# Designing a minibinder against a DUF2487 family protein from Laceyella

The target is a DUF2487 family protein from Laceyella, and the sequence shown may be only one domain of it.

Target sequence: MILKGIDREQWGSVAAYVDTLLLPISPVRLTGKMLQVDESLFIDELANDLEEKLRGRLLLLPAISYIGQNPEVFKPYINEIIKEMANSGFTYLILLADRAHAAILEDLQEAFAEKTGLVIITHTVEQGEQEGREANLEQAKDQLYQKVLEAWQNHA

Starting binder sequence: MSELEREILRELRELFREMYREARREGKKHAQLAYPRGGYFVFVTVEIKGSKSTLHVLPLRGASKSARRIARLARELLEEELEELMEEFEEEEQ

Predicted structure:
Amino acid sequence: MILKGIDREQWGSVAAYVDTLLLPISPVRLTGKMLQVDESLFIDELANDLEEKLRGRLLLLPAISYIGQNPEVFKPYINEIIKEMANSGFTYLILLADRAHAAILEDLQEAFAEKTGLVIITHTVEQGEQEGREANLEQAKDQLYQKVLEAWQNHA
Amino acid sequence: MSELEREILRELRELFREMYREARREGKKHAQLAYPRGGYFVFVTVEIKGSKSTLHVLPLRGASKSARRIARLARELLEEELEELMEEFEEEEQ
Repeated sequence: MILKGIDREQWGSVAAYVDTLLLPISPVRLTGKMLQVDESLFIDELANDLEEKLRGRLLLLPAISYIGQNPEVFKPYINEIIKEMANSGFTYLILLADRAHAAILEDLQEAFAEKTGLVIITHTVEQGEQEGREANLEQAKDQLYQKVLEAWQNHA
Repeated sequence: MSELEREILRELRELFREMYREARREGKKHAQLAYPRGGYFVFVTVEIKGSKSTLHVLPLRGASKSARRIARLARELLEEELEELMEEFEEEEQ
């Protein structure tokens, strides 16, 4: 399900069964009016694909567009989001981002391990060279799907 | 097994067959079914890769012993159904 498209009455009937949040972190860079959005589009395509495949148990949140790479800003920001989601009644949070954020997301995942009822699933991707983009996207789709299924199996 | 549990398995079998046939006829590579029946929620997913298909039957985290038992029985039932359905579509493709 996609948050911005939800009928409030429909939500009431399915809320008990939708236990997984998908949060895309889709960075956009606009340095010198250069529209560096290809990684953001790659992440958005991946998020939409996962929502379609897991529709009925997964809620897709609006993406976070972080413009910049300062970890002293990014890490506390995501930390606050995780704390909020830990009190939301959801069981799983998928953090989907570009490769440049991998270390920070792994640190946050470890920091929250066994400290909340929220299971953090991190997945980072890189679109690669343009010639390989389509193949890389298909591989990323499969890897993310399998990672979520494994998490659901391990905590069932 | 209770009558409710037999009914759940029968409904899952019917819904799964419909879902899989529709997915195959539409050329889809993935299909899913969310079955909400009181405390017996299961999420069923199938991956379709050529002539092979892979099934998952997944209860919610913290499901009761009886809900987990039903999910296991459903998996056994649906694996048998999947084998029959895969053969059905292989014959149609000849």

The structures and the outcomes described here, including whether a change strengthens or weakens binding, are all computed predictions that no experiment has checked.

## Strand 2 and the loop after strand 3

Problem: F41 and F43 sit on the binder's strand 2. What happens if both become more polar, through F41Y and F43K?

Solution: This variant is predicted to bind far more weakly, so the starting design remains the running best. There, the binder's F41 packs against the target's Y17, while F43 rests on L54, G56, R57 and W152. In the variant, neither new side chain can be placed reliably. A likely reason is that F43K swaps a greasy ring for a positive charge close to the target's own positive R57.

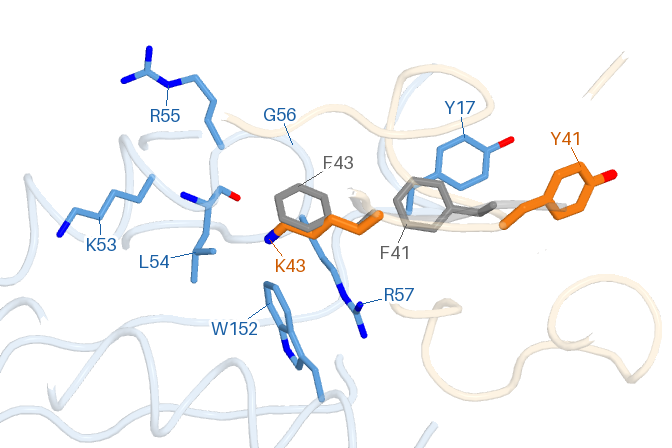
F41Y and F43K on the binder, with old side chains in gray, new ones in orange and target residues, including Y17, R57 and W152, in blue. The close-ups each come from a single predicted structure, whose polar contacts are dashed; the text follows the consensus of the predictions, so the two can differ.

Problem: Can position 41 stay greasy without its ring? The next variant pairs F41L with P59M, in the loop after strand 3.

Solution: It scores far below the running best and is set aside. F41 had packed on the target's Y17 and P59 on its A156, but the model gives no dependable position for either replacement. Losing the aromatic ring that faces Y17 may contribute, though the two mutations can't be separated.

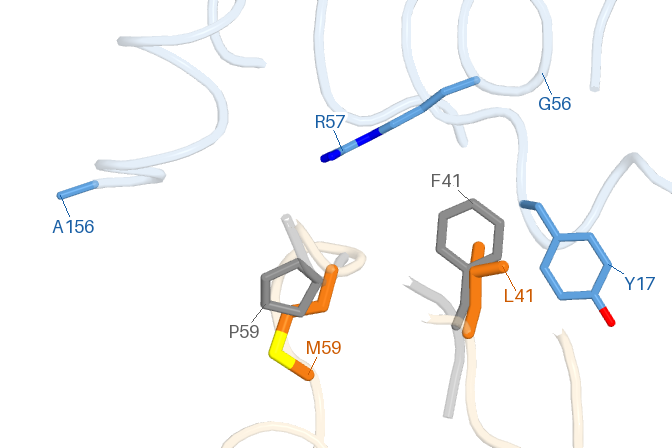
F41L and P59M on the binder, near the target's Y17, G56, R57 and A156.

## Strand 1 and its surroundings

Problem: A34 is a small residue on strand 1, and R61 sits in the loop after strand 3. How does the binder respond to A34E with R61Q?

Solution: The pair is expected to hurt binding badly, and the running best stands. A34 packs on the target's G56, whereas E34 makes only faint contact with R55 and G56. Q61 still lies against the target's T91 and H155, but it trades R61's hydrogen bond to the backbone of G117 for one to Y92. Perhaps the larger, charged E34 fits poorly where a small alanine sat.

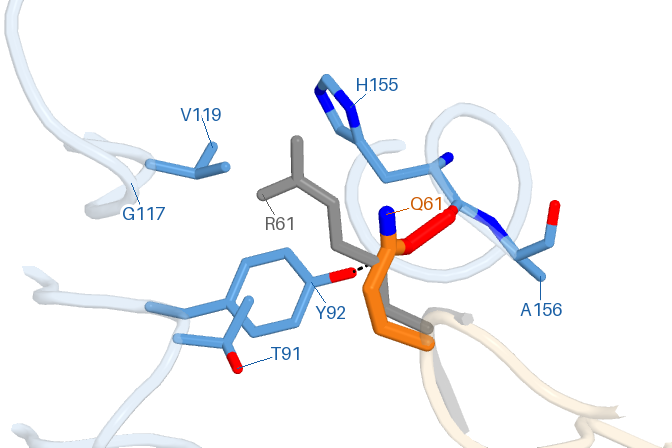
R61Q on the binder, beside the target's T91, Y92, G117 and H155.

Problem: Would a branched aliphatic residue suit position 41? Here F41I comes with G38S, in the loop between strands 1 and 2.

Solution: The variant scores below the running best, which is kept. I41 still packs on the target's Y17, but without an aromatic ring to offer it. S38 loses the slight touch that G38 had on Y17. Elsewhere, the binder's A34 comes away from the target's G56, while R61 gains contact with Y92. The missing ring is one plausible cause of the loss.

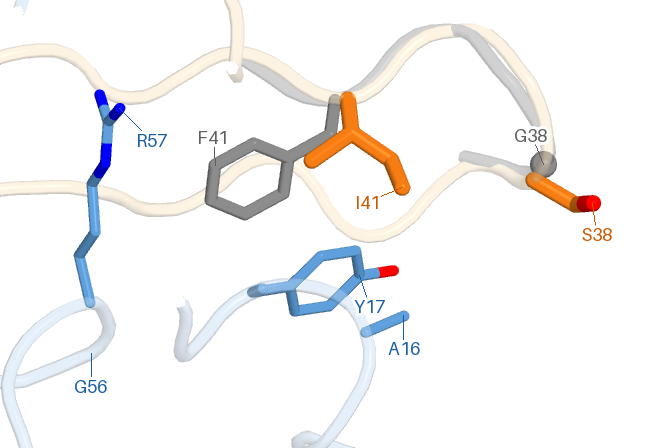
F41I and G38S on the binder, near the target's A16, Y17, G56 and R57.

Problem: Can strand 1 gain from more hydrogen bonding and more aromatic surface? A34N and P36Y are made together.

Solution: Binding is predicted to be weaker, and neither mutation is carried forward. On paper the contacts look good: N34 keeps the packing on the target's G56 and adds a hydrogen bond to the backbone of R55, and Y36 still packs on Y17. However, the binder's Q32 no longer packs on the target's K53. The larger side chains may disturb the strand, but the contacts alone don't settle it.

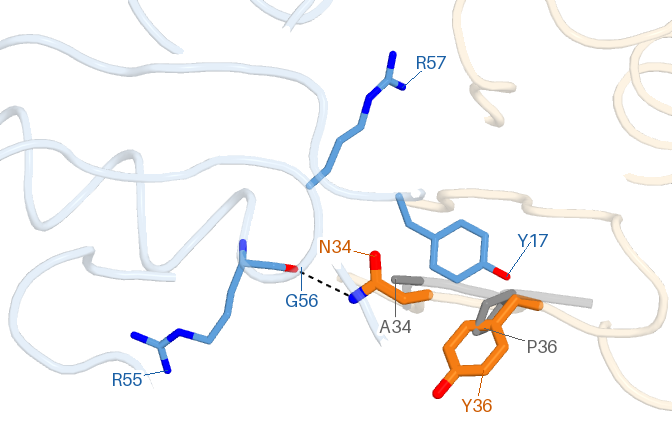
A34N and P36Y on the binder, near the target's Y17, R55, G56 and R57.

## The middle of strand 2

Problem: F43 is changed on its own this time. Is leucine, also greasy but not aromatic, enough?

Solution: F43L is expected to hurt binding severely, so F43 stays. The phenylalanine packs on the target's L54, G56, R57 and W152, and the model finds no reliable position for L43. As the only mutation, it ties the large loss to this position. Leucine probably can't replace the flat aromatic face that phenylalanine offers W152 and R57.

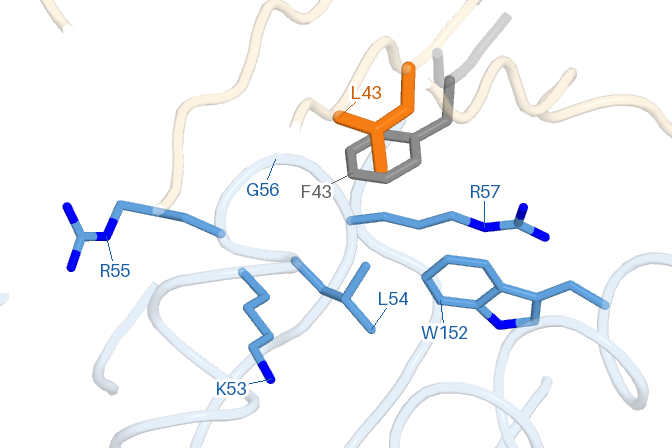
F43L on the binder, among the target's L54, G56, R57 and W152.

Problem: Further along the strand, K49 lies near the target's acidic D142. Does K49R make better use of that charge?

Solution: This variant scores level with the running best, and the lysine is kept. K49 only grazes D142, while R49 forms a salt bridge with it. Around it, the backbone of the binder's L58 gains a hydrogen bond to the target's R57, and R61 shifts its packing from T91 to Y92. The new salt bridge may add little because lysine already placed a positive charge nearby.

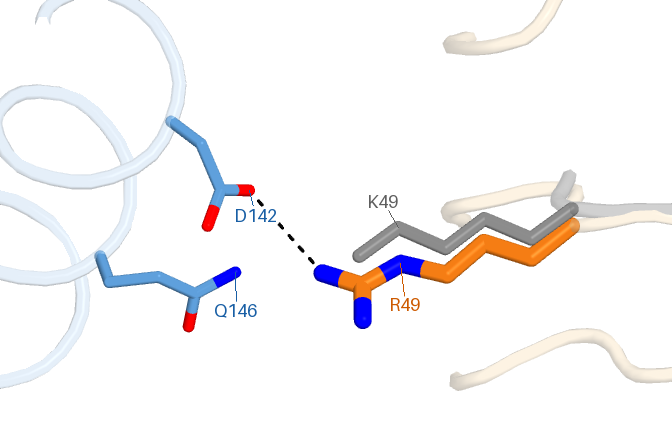
K49R on the binder, near the target's D142 and Q146.

## The start of strand 1

Problem: Q32 is a polar residue on strand 1. What does Q32P do, given that proline has no polar side chain to bond with?

Solution: It is predicted to bind more tightly, and P32 joins the running best. Q32 made a hydrogen bond to the backbone of the target's E52 and packed on K53. P32 gives up that bond but packs on K53, L54 and R55, and the backbone of the binder's L58 now bonds to the target's R57. Since this is a single mutation, the gain belongs to it, probably because the broader nonpolar contact outweighs the lost bond.

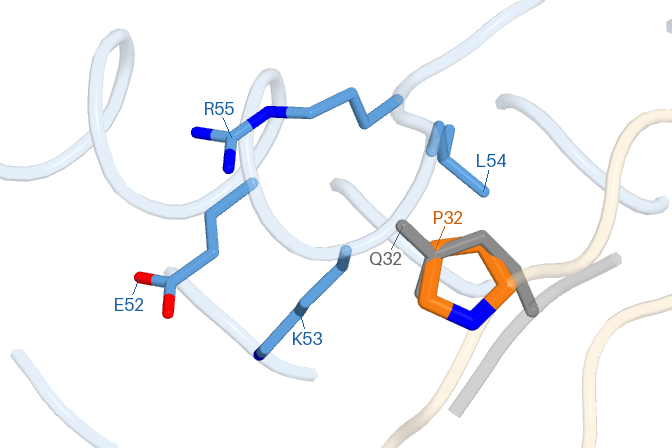
Q32P on the binder, beside the target's E52, K53, L54 and R55.

## Strand 3 and the loop that follows

Problem: L58 is on strand 3 and R68 on helix 2. Can the binder swap grease for polarity at one and do the reverse at the other, with L58S and R68F?

Solution: The variant falls below the running best and is dropped. L58 had packed on the target's W152 and Q153; S58 keeps only a hydrogen bond to R57. F68 does gain packing on A156, where R68 had hardly any contact. The binder's E47 also loses its packing on Y145, and L60 its packing on R57. The small, polar serine plausibly leaves W152 poorly covered.

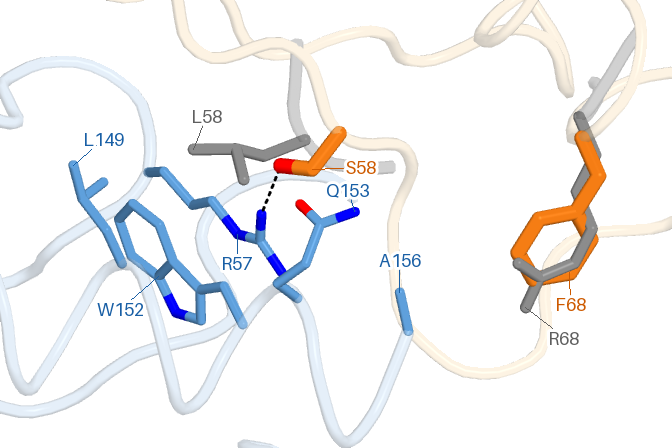
L58S and R68F on the binder, near the target's R57, W152, Q153 and A156.

Problem: What if this stretch becomes aromatic instead, with L58F and P59Y?

Solution: Together they are expected to help, and both are carried forward. F58 keeps the packing on the target's W152 and Q153 and extends it to L149. Y59 packs on A156, which P59 had only brushed. The cost is two hydrogen bonds, from the backbone at position 58 to R57 and from R61 to the backbone of G117. Greater nonpolar contact is a reasonable explanation, though the credit can't be split between the two.

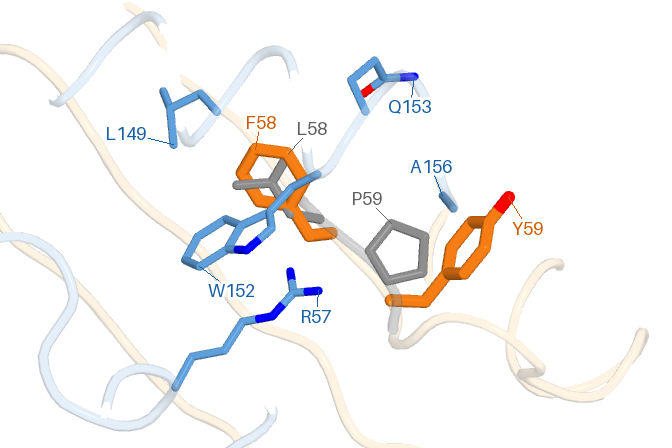
L58F and P59Y on the binder, near the target's L149, W152, Q153 and A156.

Problem: How does the running best take three mutations at once: H30T on strand 1, F41W on strand 2 and F58T on strand 3?

Solution: Predicted binding falls sharply, and all three are rejected. T30 keeps the target's K53 but loses Y145. W41 packs on Y17 and adds R57. T58 exchanges its packing on L149, W152 and Q153 for a hydrogen bond to R57. The lost aromatic surface at position 58 may matter most, but this variant can't prove it.

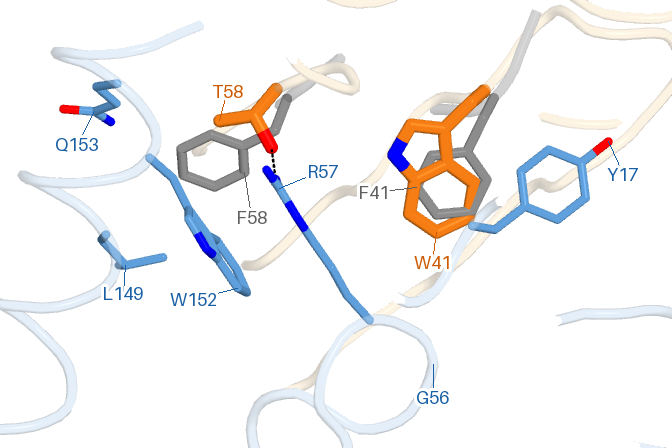
F58T and F41W on the binder, near the target's Y17, R57, L149 and W152.

Problem: Do milder substitutions fare differently? F58L returns leucine to strand 3, and R61K keeps the positive charge in the loop.

Solution: The pair is predicted to bind more weakly, so F58 and R61 remain. L58 still packs on the target's W152 and Q153 but no longer reaches L149. K61 packs on T91, just as R61 did. The smaller nonpolar surface of leucine is the likelier cause, with some doubt because both positions changed.

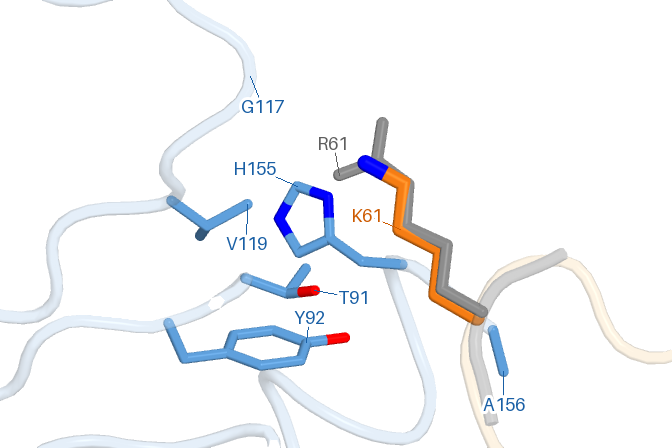
R61K on the binder, near the target's T91, Y92, G117 and H155.

## The end of strand 1

Problem: P36 and R37 close strand 1, and T54 sits on strand 3, away from the target. What do P36S, R37K and T54I do together?

Solution: The trio scores above the running best and is carried forward. S36 packs on the target's Y17 as P36 did, K37 loses a faint touch on that same residue, and position 54 has no steady contact before or after. The contacts therefore don't explain the gain, and no single mutation can claim it.

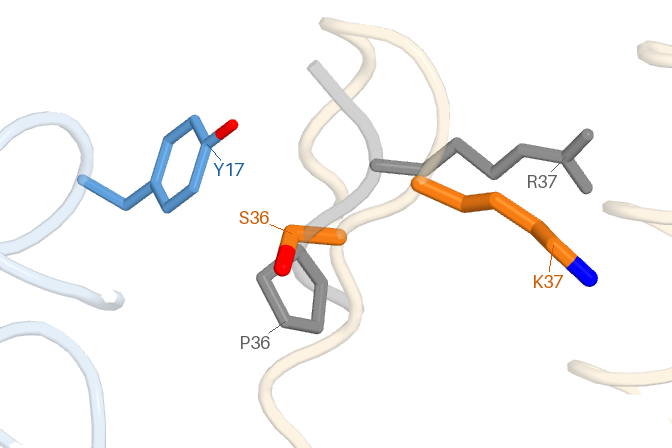
P36S and R37K on the binder, beside the target's Y17.

## The edges of the interface

Problem: Can H30, Y59 and R61 be replaced together, through H30Y, Y59D and R61F?

Solution: This variant is expected to hurt binding badly, and none of it is kept. Y30 holds on to the target's K53 and Y145 and adds a hydrogen bond to D142, while F61 still packs on T91 and H155. D59, though, gives up the packing on A156 for a faint touch on R57, and the binder's T45 loses L149. A charged aspartate is probably a poor partner for the nonpolar A156.

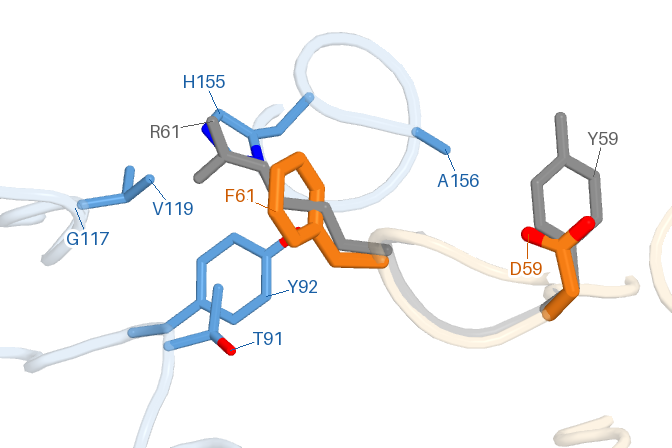
R61F and Y59D on the binder, near the target's T91, Y92, H155 and A156.

Problem: F41 and L60 both pack on the target's Y17. Would the more polar F41H and L60R do as well?

Solution: The variant is predicted to bind more weakly and is not adopted. H41 moves from Y17 to A16. R60 hydrogen bonds to the backbone of A16 but loses its packing on Y17 and R57. The binder's A34 picks up Y17, and R61 gains A156 and a hydrogen bond to the backbone of G117. These additions don't seem to repay the lost nonpolar contact.

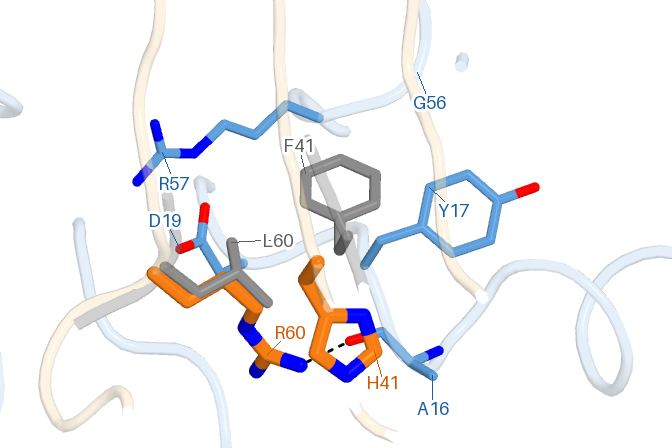
L60R and F41H on the binder, near the target's A16, Y17 and R57.

## The finished design

The overall best design carries Q32P, P36S, R37K, T54I, L58F and P59Y. It is predicted to bind far more tightly than the starting design, and the model is confident in its interface.

Final binder sequence: MSELEREILRELRELFREMYREARREGKKHAPLAYSKGGYFVFVTVEIKGSKSILHVFYLRGASKSARRIARLARELLEEELEELMEEFEEEEQ

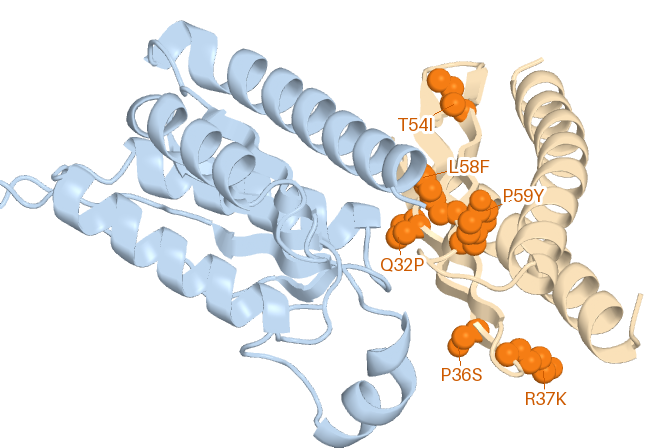
The whole final complex, with the target in pale blue, the binder in pale orange and the side chains that differ from the start as orange spheres.

## What this target wants from a binder

The predictions favor a nonpolar, largely aromatic core. The clearest case is position 43, where phenylalanine meets the target's L54, R57 and W152, and where leucine alone costs a great deal. Position 58 also favors phenylalanine, against L149 and W152; serine, threonine and leucine all appear in weaker variants, though always with other mutations. Phenylalanine is likewise the safest choice at 41, facing Y17, with the same caveat.

At position 32, proline's nonpolar contact is favored over glutamine's hydrogen bond. Tyrosine at 59 comes with a gain shared with F58, while aspartate there appears in a much weaker variant. Leucine at 60 and arginine at 61 are best kept, since every variant that changes them loses ground, but neither was tested alone.

The main thing to avoid is trading nonpolar packing for a polar contact. New hydrogen bonds appear in several weaker variants, and the added salt bridge to D142 brings no predicted gain.